# Minibinder variants against a DUF952 domain-containing protein

Target, DUF952 domain-containing protein: MAEHNYYYKILDAAPAQPLPDTLPLSDLDKKDGFIHLSTAQQTPVTADLFFSQCSKLWLLKIRVKDLDGEIRFVPELPGCPHVHDSNKGLGNGNIESIIIAEKHGGPSWKAVTELATLQD

Starting minibinder: MSMRERIRSIIRRLVRIIRKGVSERSRKEAYEIMDELVKLARKEKQDRLLKLSEELFEEVKESYRRGDFKRTRKLLEDTVMVLNIFLAFGR

The predicted pose of the binder on its target:
Amino acid sequence: MAEHNYYYKILDAAPAQPLPDTLPLSDLDKKDGFIHLSTAQQTPVTADLFFSQCSKLWLLKIRVKDLDGEIRFVPELPGCPHVHDSNKGLGNGNIESIIIAEKHGGPSWKAVTELATLQD
Amino acid sequence: MSMRERIRSIIRRLVRIIRKGVSERSRKEAYEIMDELVKLARKEKQDRLLKLSEELFEEVKESYRRGDFKRTRKLLEDTVMVLNIFLAFGR
């Protein structure tokens, strides 16, 4: 099946607590029409490319087995996981935990322990 | 050729080096590809991609200089990953 047990969603604001059945889509996900996720290896790179100005991030640890819809690694090899046609979205049914990461004025997200130690 | 098409071309060329096996024979081509990436990121004013690409290129040069081809392979794979992420999330 999938070689990863977890994918991650990067948020720049705290998700609602308690977690609802379905979180609101991010602006990017709304614009693109699918849910953007990252593997453990990709997450620090994504944070540095697109969240470099944030000092604090919330990482949703997603159980891959509990995702609905179609996971695509598009369009190049190796690609990022995108979830198409999900009815459930992300929520309490597939989020295992929320990992809080802070840059503390550091130069990159890649160096932040919470990102450097993510699990697949 | 658009920036995105050039990035896809760079990915394919790096993947070919990785598949053939990283060795001293691939140094010249790897340097040409990485230099092209840095120049493209600078021309297109992609500051975050430029920063990551410059760091990767310096590490690729250092790893080749040391003859550390296992690390060189890893760095080229990391470069491909950065570019795939850029294409997936970038605009």
């Amino acid at each position: 099946m999938a070689e990863h047990n977890y994918y991650y969603k990067i948020l720049d604001a705290a998700p609602a607590q308690p977690l609802p059945d379905t979180l609101p889509l991010s602006d990017l996900d709304k614009k693109d029409g699918f849910i953007h996720l990252s593997t453990a290896q990709q997450t620090p790179v994504t944070a540095d490319l697109f969240f470099s100005q944030c000092s604090k991030l919330w990482l949703l640890k997603i159980r891959v087995k509990d995702l609905d819809g179609e996971i695509r690694f598009v369009p190049e090899l190796p690609g990022c996981p995108h979830v198409h046609d999900s009815n459930k979205g992300l929520g309490n049914g597939n989020i295992e935990s929320i990992i809080i990461a802070e840059k503390h004025g550091g130069p990159s997200w890649k160096a932040v322990t919470e990102l450097a130690t993510l699990q697949d | 050729m658009s920036m995105r098409e050039r990035i896809r071309s760079i990915i394919r060329r790096l993947v070919r080096i990785i598949r053939k096996g990283v060795s001293e024979r691939s140094r010249k081509e790897a340097y040409e590809i990485m230099d092209e990436l840095v120049k493209l990121a600078r021309k297109e004013k992609q500051d975050r991609l430029l920063k990551l690409s410059e760091e990767l290129f310096e590490e690729v040069k250092e790893s080749y200089r040391r003859g550390d081809f296992k690390r060189t392979r890893k760095l080229l794979e990391d470069t491909v990953m950065v570019l795939n992420i850029f294409l997936a999330f970038g605009r």

All structures and outcomes here were predicted computationally, and none was checked by experiment.

## Round 1: Phenylalanine 89 to valine

The predicted binding outlook for phenylalanine 89 to valine was likely neutral, so the starting design remained the current lead. Phe89, on the binder's fourth helix, rested against target Leu28, His36, Thr46 and Phe50. The smaller valine reached only Phe50. The contacts did not explain why losing so much packing cost so little.

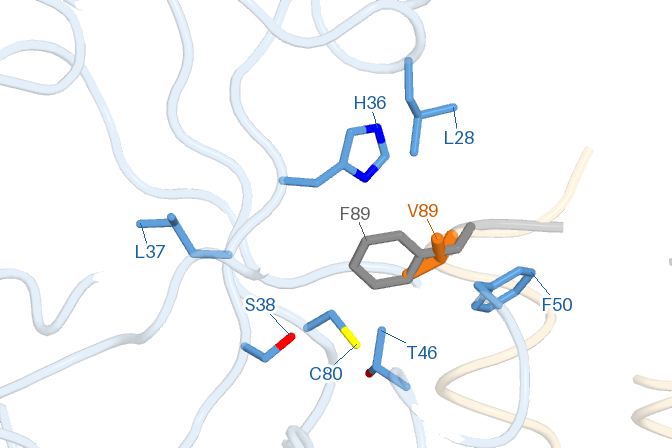
Phenylalanine 89 to valine, with the old side chain in gray, the new one in orange, and target residues including Leu28, His36, Thr46 and Phe50 in blue. Here and below, any dashes link polar atoms that lie close in one sampled model; a bond that most other predictions lack is treated as absent in the text.

## Round 2: Arginine 48 to tryptophan

Note on arginine 48 to tryptophan: predicted binding went down, and the mutation was dropped. From the binder's third helix, Arg48 lay against target Leu49 and Ser52 and hydrogen-bonded to the serine. Tryptophan kept only the Leu49 contact, and binder Leu52 lost its own contact with that target leucine. The rigid, bulky ring probably suited this partly polar spot less well and disturbed the packing nearby.

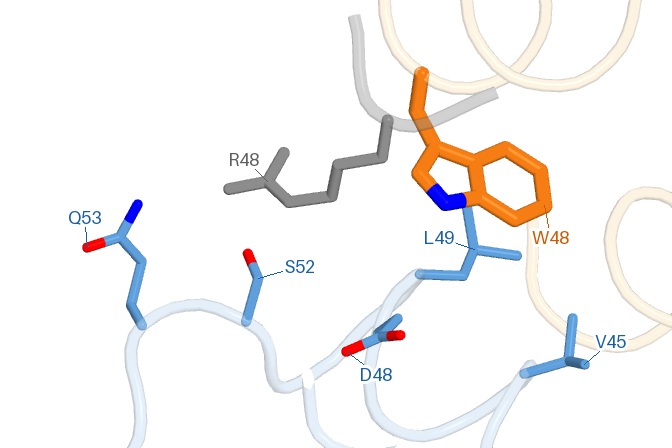
Arginine 48 to tryptophan, shown with target Asp48, Leu49 and Ser52.

## Round 3: Arginine 8 to tyrosine

When arginine 8 to tyrosine was introduced into the current lead, modelled binding was essentially unchanged. Arg8, on the binder's first helix, had no stable contact with the target, and tyrosine only grazed target Glu76 and Leu77. The ring apparently sat too far out to bury much surface. It was not kept.

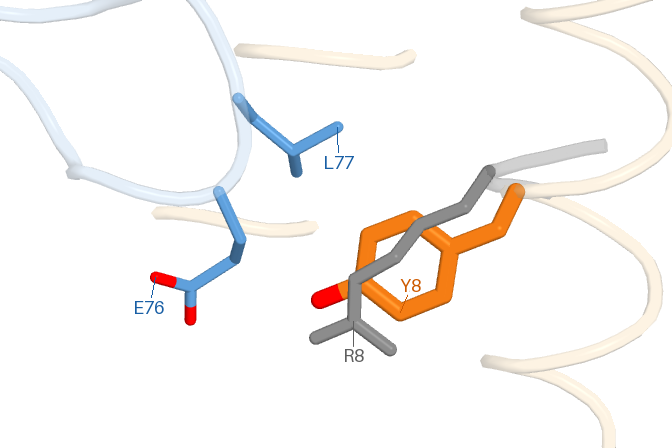
Arginine 8 to tyrosine, shown with target Glu76 and Leu77.

## Round 4: Methionine 81 to tyrosine

Given methionine 81 to tyrosine, the model expected diminished binding, and methionine stayed. Met81, on the binder's fourth helix, nestled against target Gln41 and Gln42. Tyrosine contacted Gln41 and Pro78 and hydrogen-bonded to Gln41, but lost Gln42. A flexible methionine may have fitted along the glutamines in a way that a stiff ring could not, even with an added hydrogen bond.

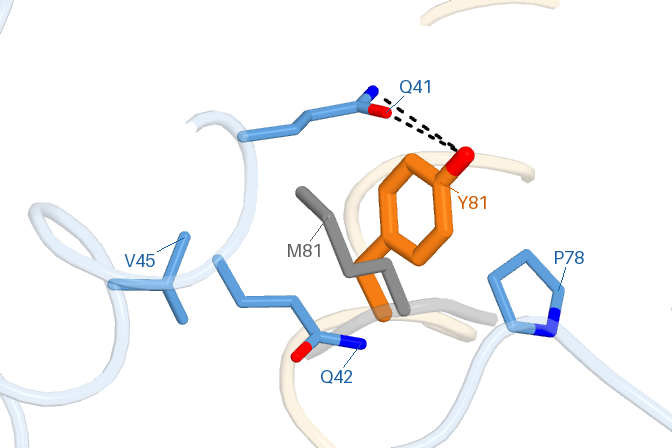
Methionine 81 to tyrosine, shown with target Gln41, Gln42 and Pro78.

## Round 5: Arginine 8 to glutamate

For arginine 8 to glutamate, the computed binding outlook was likely neutral, and the current lead stood. Neither side chain held a contact with the target from this first-helix position, which probably explained why reversing the charge mattered little. Elsewhere, binder Met81 picked up a contact with target Pro78, without evident benefit.

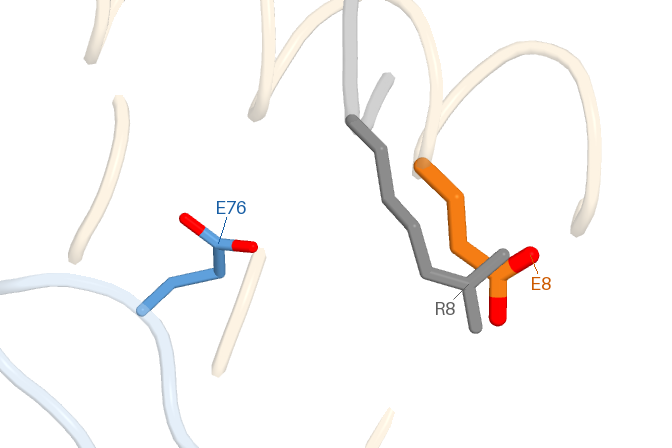
Arginine 8 to glutamate, shown with target Glu76.

## Round 6: Arginine 8 to isoleucine

Note on arginine 8 to isoleucine: predicted binding stayed put, and arginine was retained. Like arginine, isoleucine formed no lasting contact with the target. Positive, negative, aromatic and aliphatic side chains had now fared alike at binder position 8, suggesting that it lay outside the working interface.

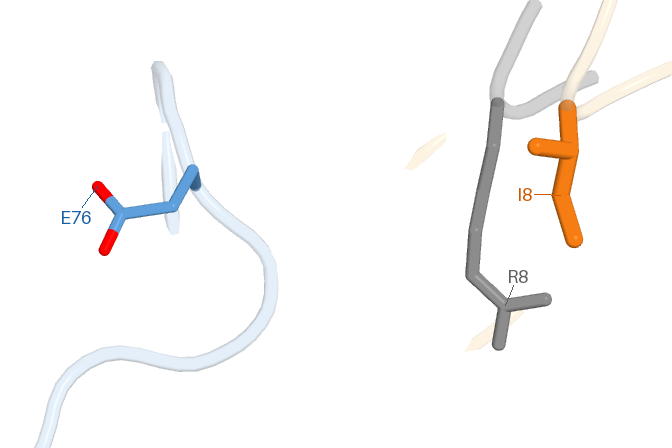
Arginine 8 to isoleucine, shown with target Glu76.

## Round 7: Leucine 49 to alanine

When leucine 49 to alanine was introduced into the current lead, predicted binding weakened, so it was discarded. Both side chains at this position on the binder's third helix only brushed the target's own Leu49. The contact changes came elsewhere: binder Leu52 lost touch with target Leu49, while binder Asn84 gained a hydrogen bond to the backbone of target Glu76. The leucine's bulk may have supported the surrounding interface, a role that alanine would be too small to fill.

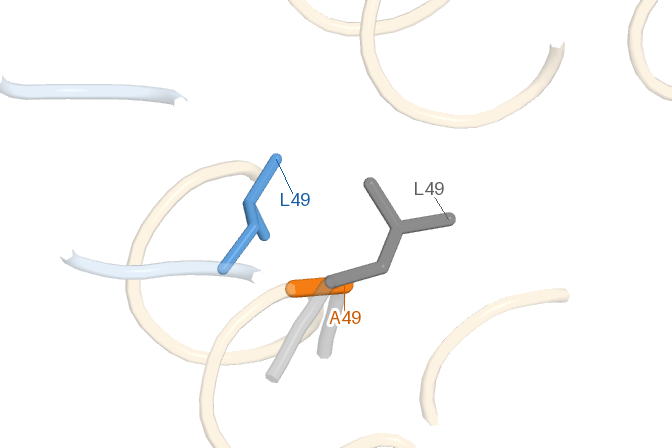
Binder leucine 49 to alanine, shown with the target's Leu49.

## Round 8: Arginine 48 to asparagine

Given arginine 48 to asparagine, the model expected improved binding, and this variant became the current lead. Binder Asn48 preserved arginine's contact with target Leu49 and its hydrogen bond to target Ser52, and added a hydrogen bond to the Leu49 backbone. Binder Leu49 and Phe86 also settled against that target leucine, and binder Glu55 formed a salt bridge with target Lys110. The short amide plausibly let the third helix sit closer while still satisfying the target's polar groups.

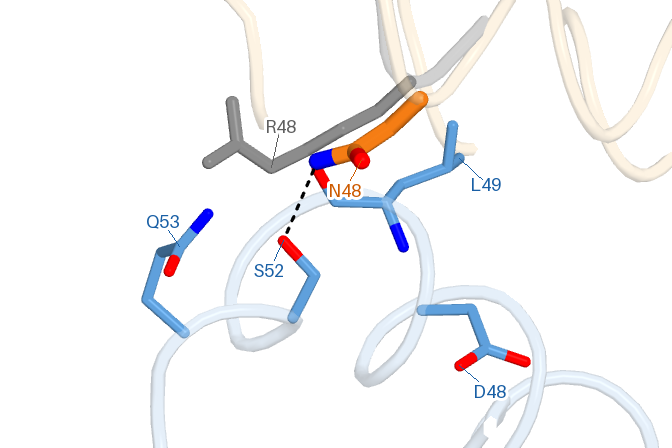
Arginine 48 to asparagine, shown with target Asp48, Leu49, Ser52 and Gln53.

## Round 9: Leucine 49 to phenylalanine

The modelled binding outlook for leucine 49 to phenylalanine was likely neutral, and leucine stayed. From the binder's third helix, phenylalanine leaned on target Leu49 as leucine had, but binder Phe86 lost its contact there. Taken with the alanine result, this suggested that the position needed hydrophobic bulk but gained nothing from a larger ring.

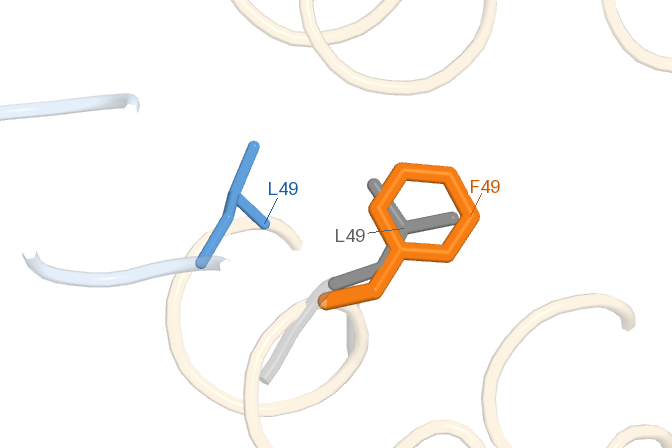
Binder leucine 49 to phenylalanine, shown with the target's Leu49.

## Round 10: Arginine 91 to lysine

Note on arginine 91 to lysine: computed binding held level, and the mutation was not adopted. At this loop position at the binder's C-terminus, neither residue engaged the target consistently. The swap preserved the positive charge and apparently had no interaction to disturb.

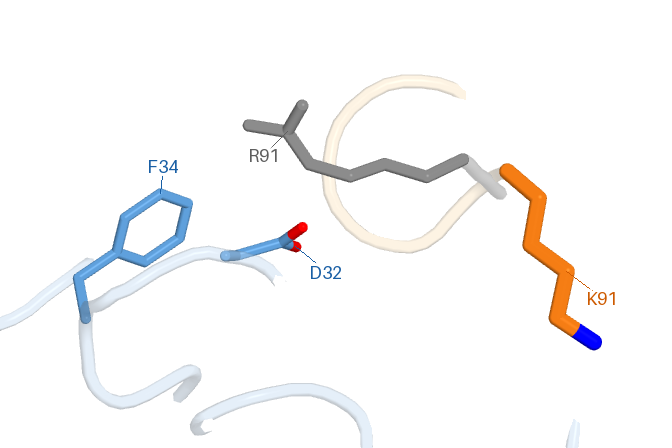
Arginine 91 to lysine, shown with target Asp32 and Phe34.

## Round 11: Methionine 81 to asparagine

When methionine 81 to asparagine was introduced into the current lead, modelled binding weakened, and the variant was set aside. Binder Met81 had lain along target Gln41 and Gln42, whereas asparagine only skimmed Gln42 and Pro78. Both a large aromatic and a short polar replacement had now loosened the Gln42 contact and fared worse. Methionine's combination of reach and flexibility seemed to suit this surface.

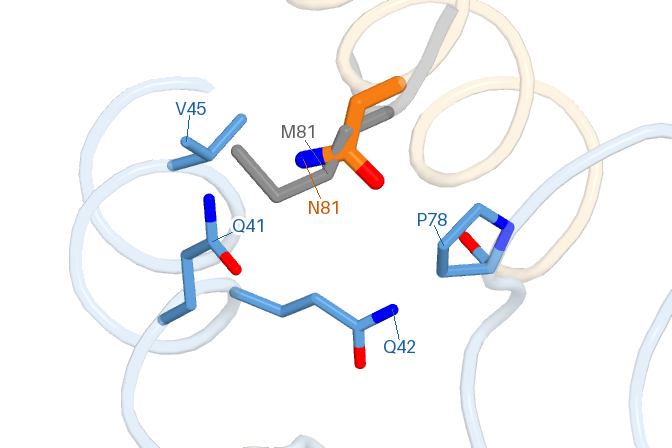
Methionine 81 to asparagine, shown with target Gln41, Gln42 and Pro78.

## Round 12: Valine 15 to leucine and lysine 74 to arginine

Given valine 15 to leucine together with lysine 74 to arginine, the model expected improved binding, and both entered the current lead. On the binder's first helix, neither Val15 nor Leu15 made a stable target contact in this round. On its fourth helix, Lys74 had lightly touched target Gln41, while Arg74 had no consistent partner. The contacts did not explain the gain, and neither mutation could be credited separately.

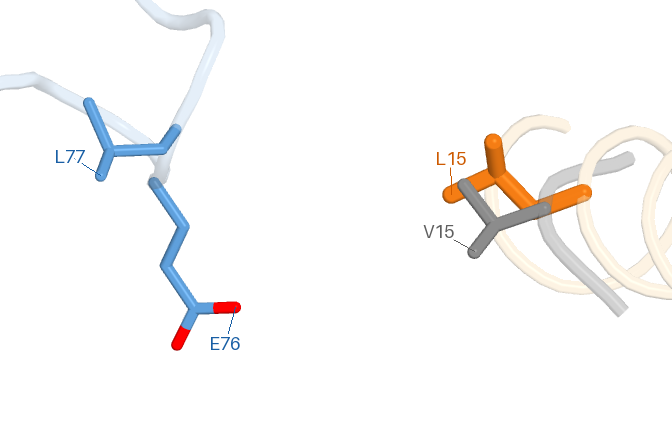
Valine 15 to leucine, shown with target Glu76 and Leu77.

## Round 13: Asparagine 48 to arginine and arginine 91 to lysine

The predicted binding outlook for asparagine 48 to arginine with arginine 91 to lysine was strongly negative, and neither was kept. Binder Arg48 still contacted target Leu49 and hydrogen-bonded to Ser52, but the bond to the Leu49 backbone disappeared. Binder Val82 also lost contact with that leucine. At the binder's C-terminus, arginine and lysine alike placed a positive charge near target Lys31.

Position 48 was the likelier cause of the large drop. On earlier leads, the lysine mutation alone had been neutral, while asparagine had outperformed arginine at 48.

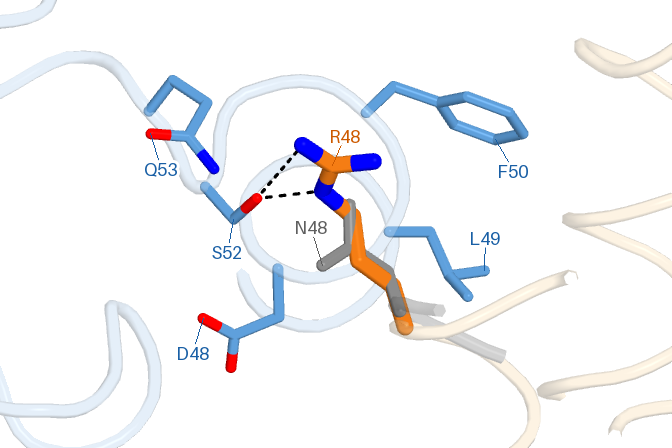
Asparagine 48 to arginine, shown with target Asp48, Leu49, Phe50 and Ser52.

## Round 14: Alanine 88 to aspartate

Note on alanine 88 to aspartate: predicted binding went up sharply, making this variant the current lead. Ala88, on the binder's fourth helix, had contacted target Cys80. Aspartate kept that contact and extended to target His82, resting against it and forming a hydrogen bond. Binder Phe89 also regained the contact with target Leu28 seen in the starting design. A carboxylate is a good acceptor for a histidine ring's NH, and this pairing probably anchored the end of the helix.

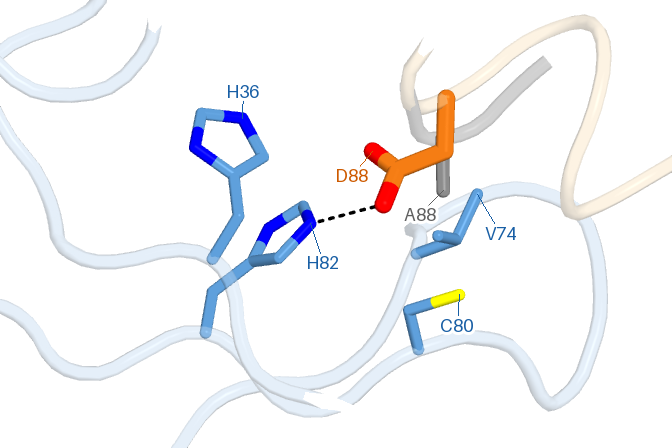
Alanine 88 to aspartate, shown with target His36, Val74, Cys80 and His82.

## Round 15: Arginine 12 to tryptophan

When arginine 12 to tryptophan was introduced into the current lead, computed binding was essentially unchanged, so arginine remained. Neither residue held on to the target from this site on the binder's first helix, so the large ring apparently had no target surface to cover. A backbone hydrogen bond appeared between binder Arg91 and target Lys31, but brought no clear advantage.

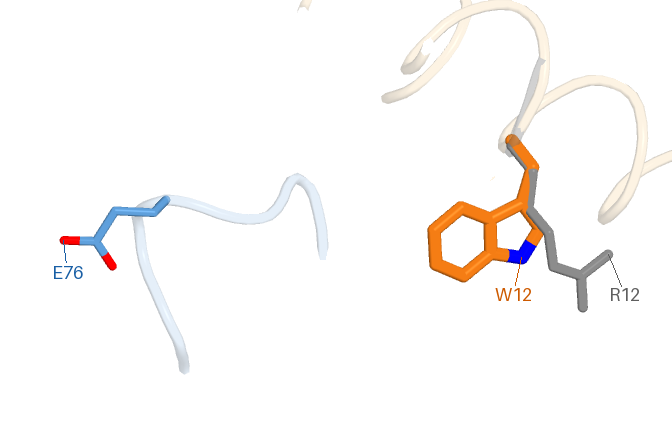
Arginine 12 to tryptophan, shown with target Glu76.

## Round 16: Arginine 91 to glutamate

Given arginine 91 to glutamate, the model expected roughly unaltered binding, and the current lead stood. In that lead, the binder's terminal Arg91 formed a salt bridge with target Asp32. Glutamate gave this up and made only glancing contact with target Lys31. A salt bridge at a presumably mobile, solvent-exposed chain end may have been worth little.

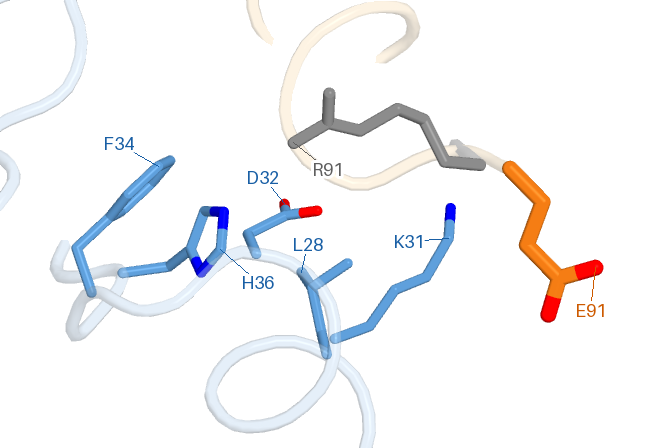
Arginine 91 to glutamate, shown with target Lys31, Asp32 and Phe34.

## The best design

The round 14 variant was the best overall, with predicted binding far better than the start and a confidently modelled interface. It carried valine 15 to leucine, arginine 48 to asparagine, lysine 74 to arginine and alanine 88 to aspartate.

Final sequence: MSMRERIRSIIRRLLRIIRKGVSERSRKEAYEIMDELVKLARKEKQDNLLKLSEELFEEVKESYRRGDFKRTRRLLEDTVMVLNIFLDFGR

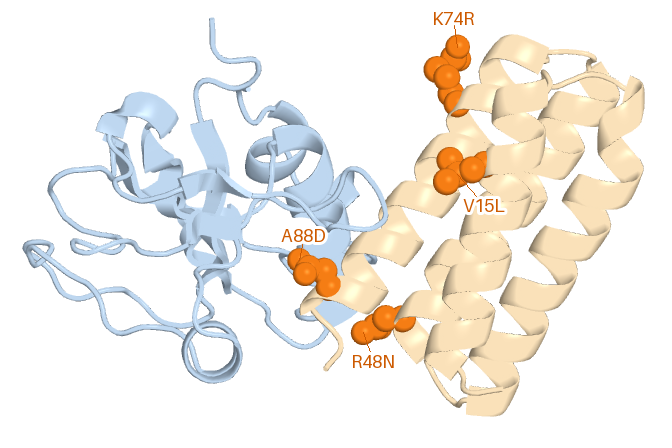
The whole final complex, with the target in pale blue, the binder in pale orange, and side chains that differ from the start as orange spheres.

## What the predictions favored for this target

The predictions favored a hydrophobic face on the binder's third and fourth helices. Binder Leu49, Leu52, Val82, Ile85 and Phe86 gathered around target Leu49, with Ile85 also spanning target Gln42, Val45, Thr46 and Cys80. Of these binder positions only 49 was varied, and it called for a side chain as substantial as leucine. Flexible methionine was preferred at binder position 81, against target Gln41 and Gln42. Binder Phe89 covered a broad patch, although valine was tolerated there in the starting design.

The clearest predicted gains came from short polar side chains with specific partners beside that face: binder Asn48 with target Ser52 and the Leu49 backbone, and especially binder Asp88 with target His82. Binder Glu55 paired with target Lys110, and binder Lys51 with the backbone of target Pro107, but neither position was varied. Binder Leu15 and Arg74 were favored as a pair, and Leu15 reached target Leu77 in the final model.

The predictions argued against arginine or tryptophan at binder position 48, alanine at 49, and tyrosine or asparagine at 81. They were largely indifferent to the changes of charge or size tried at binder positions 8, 12 and 91.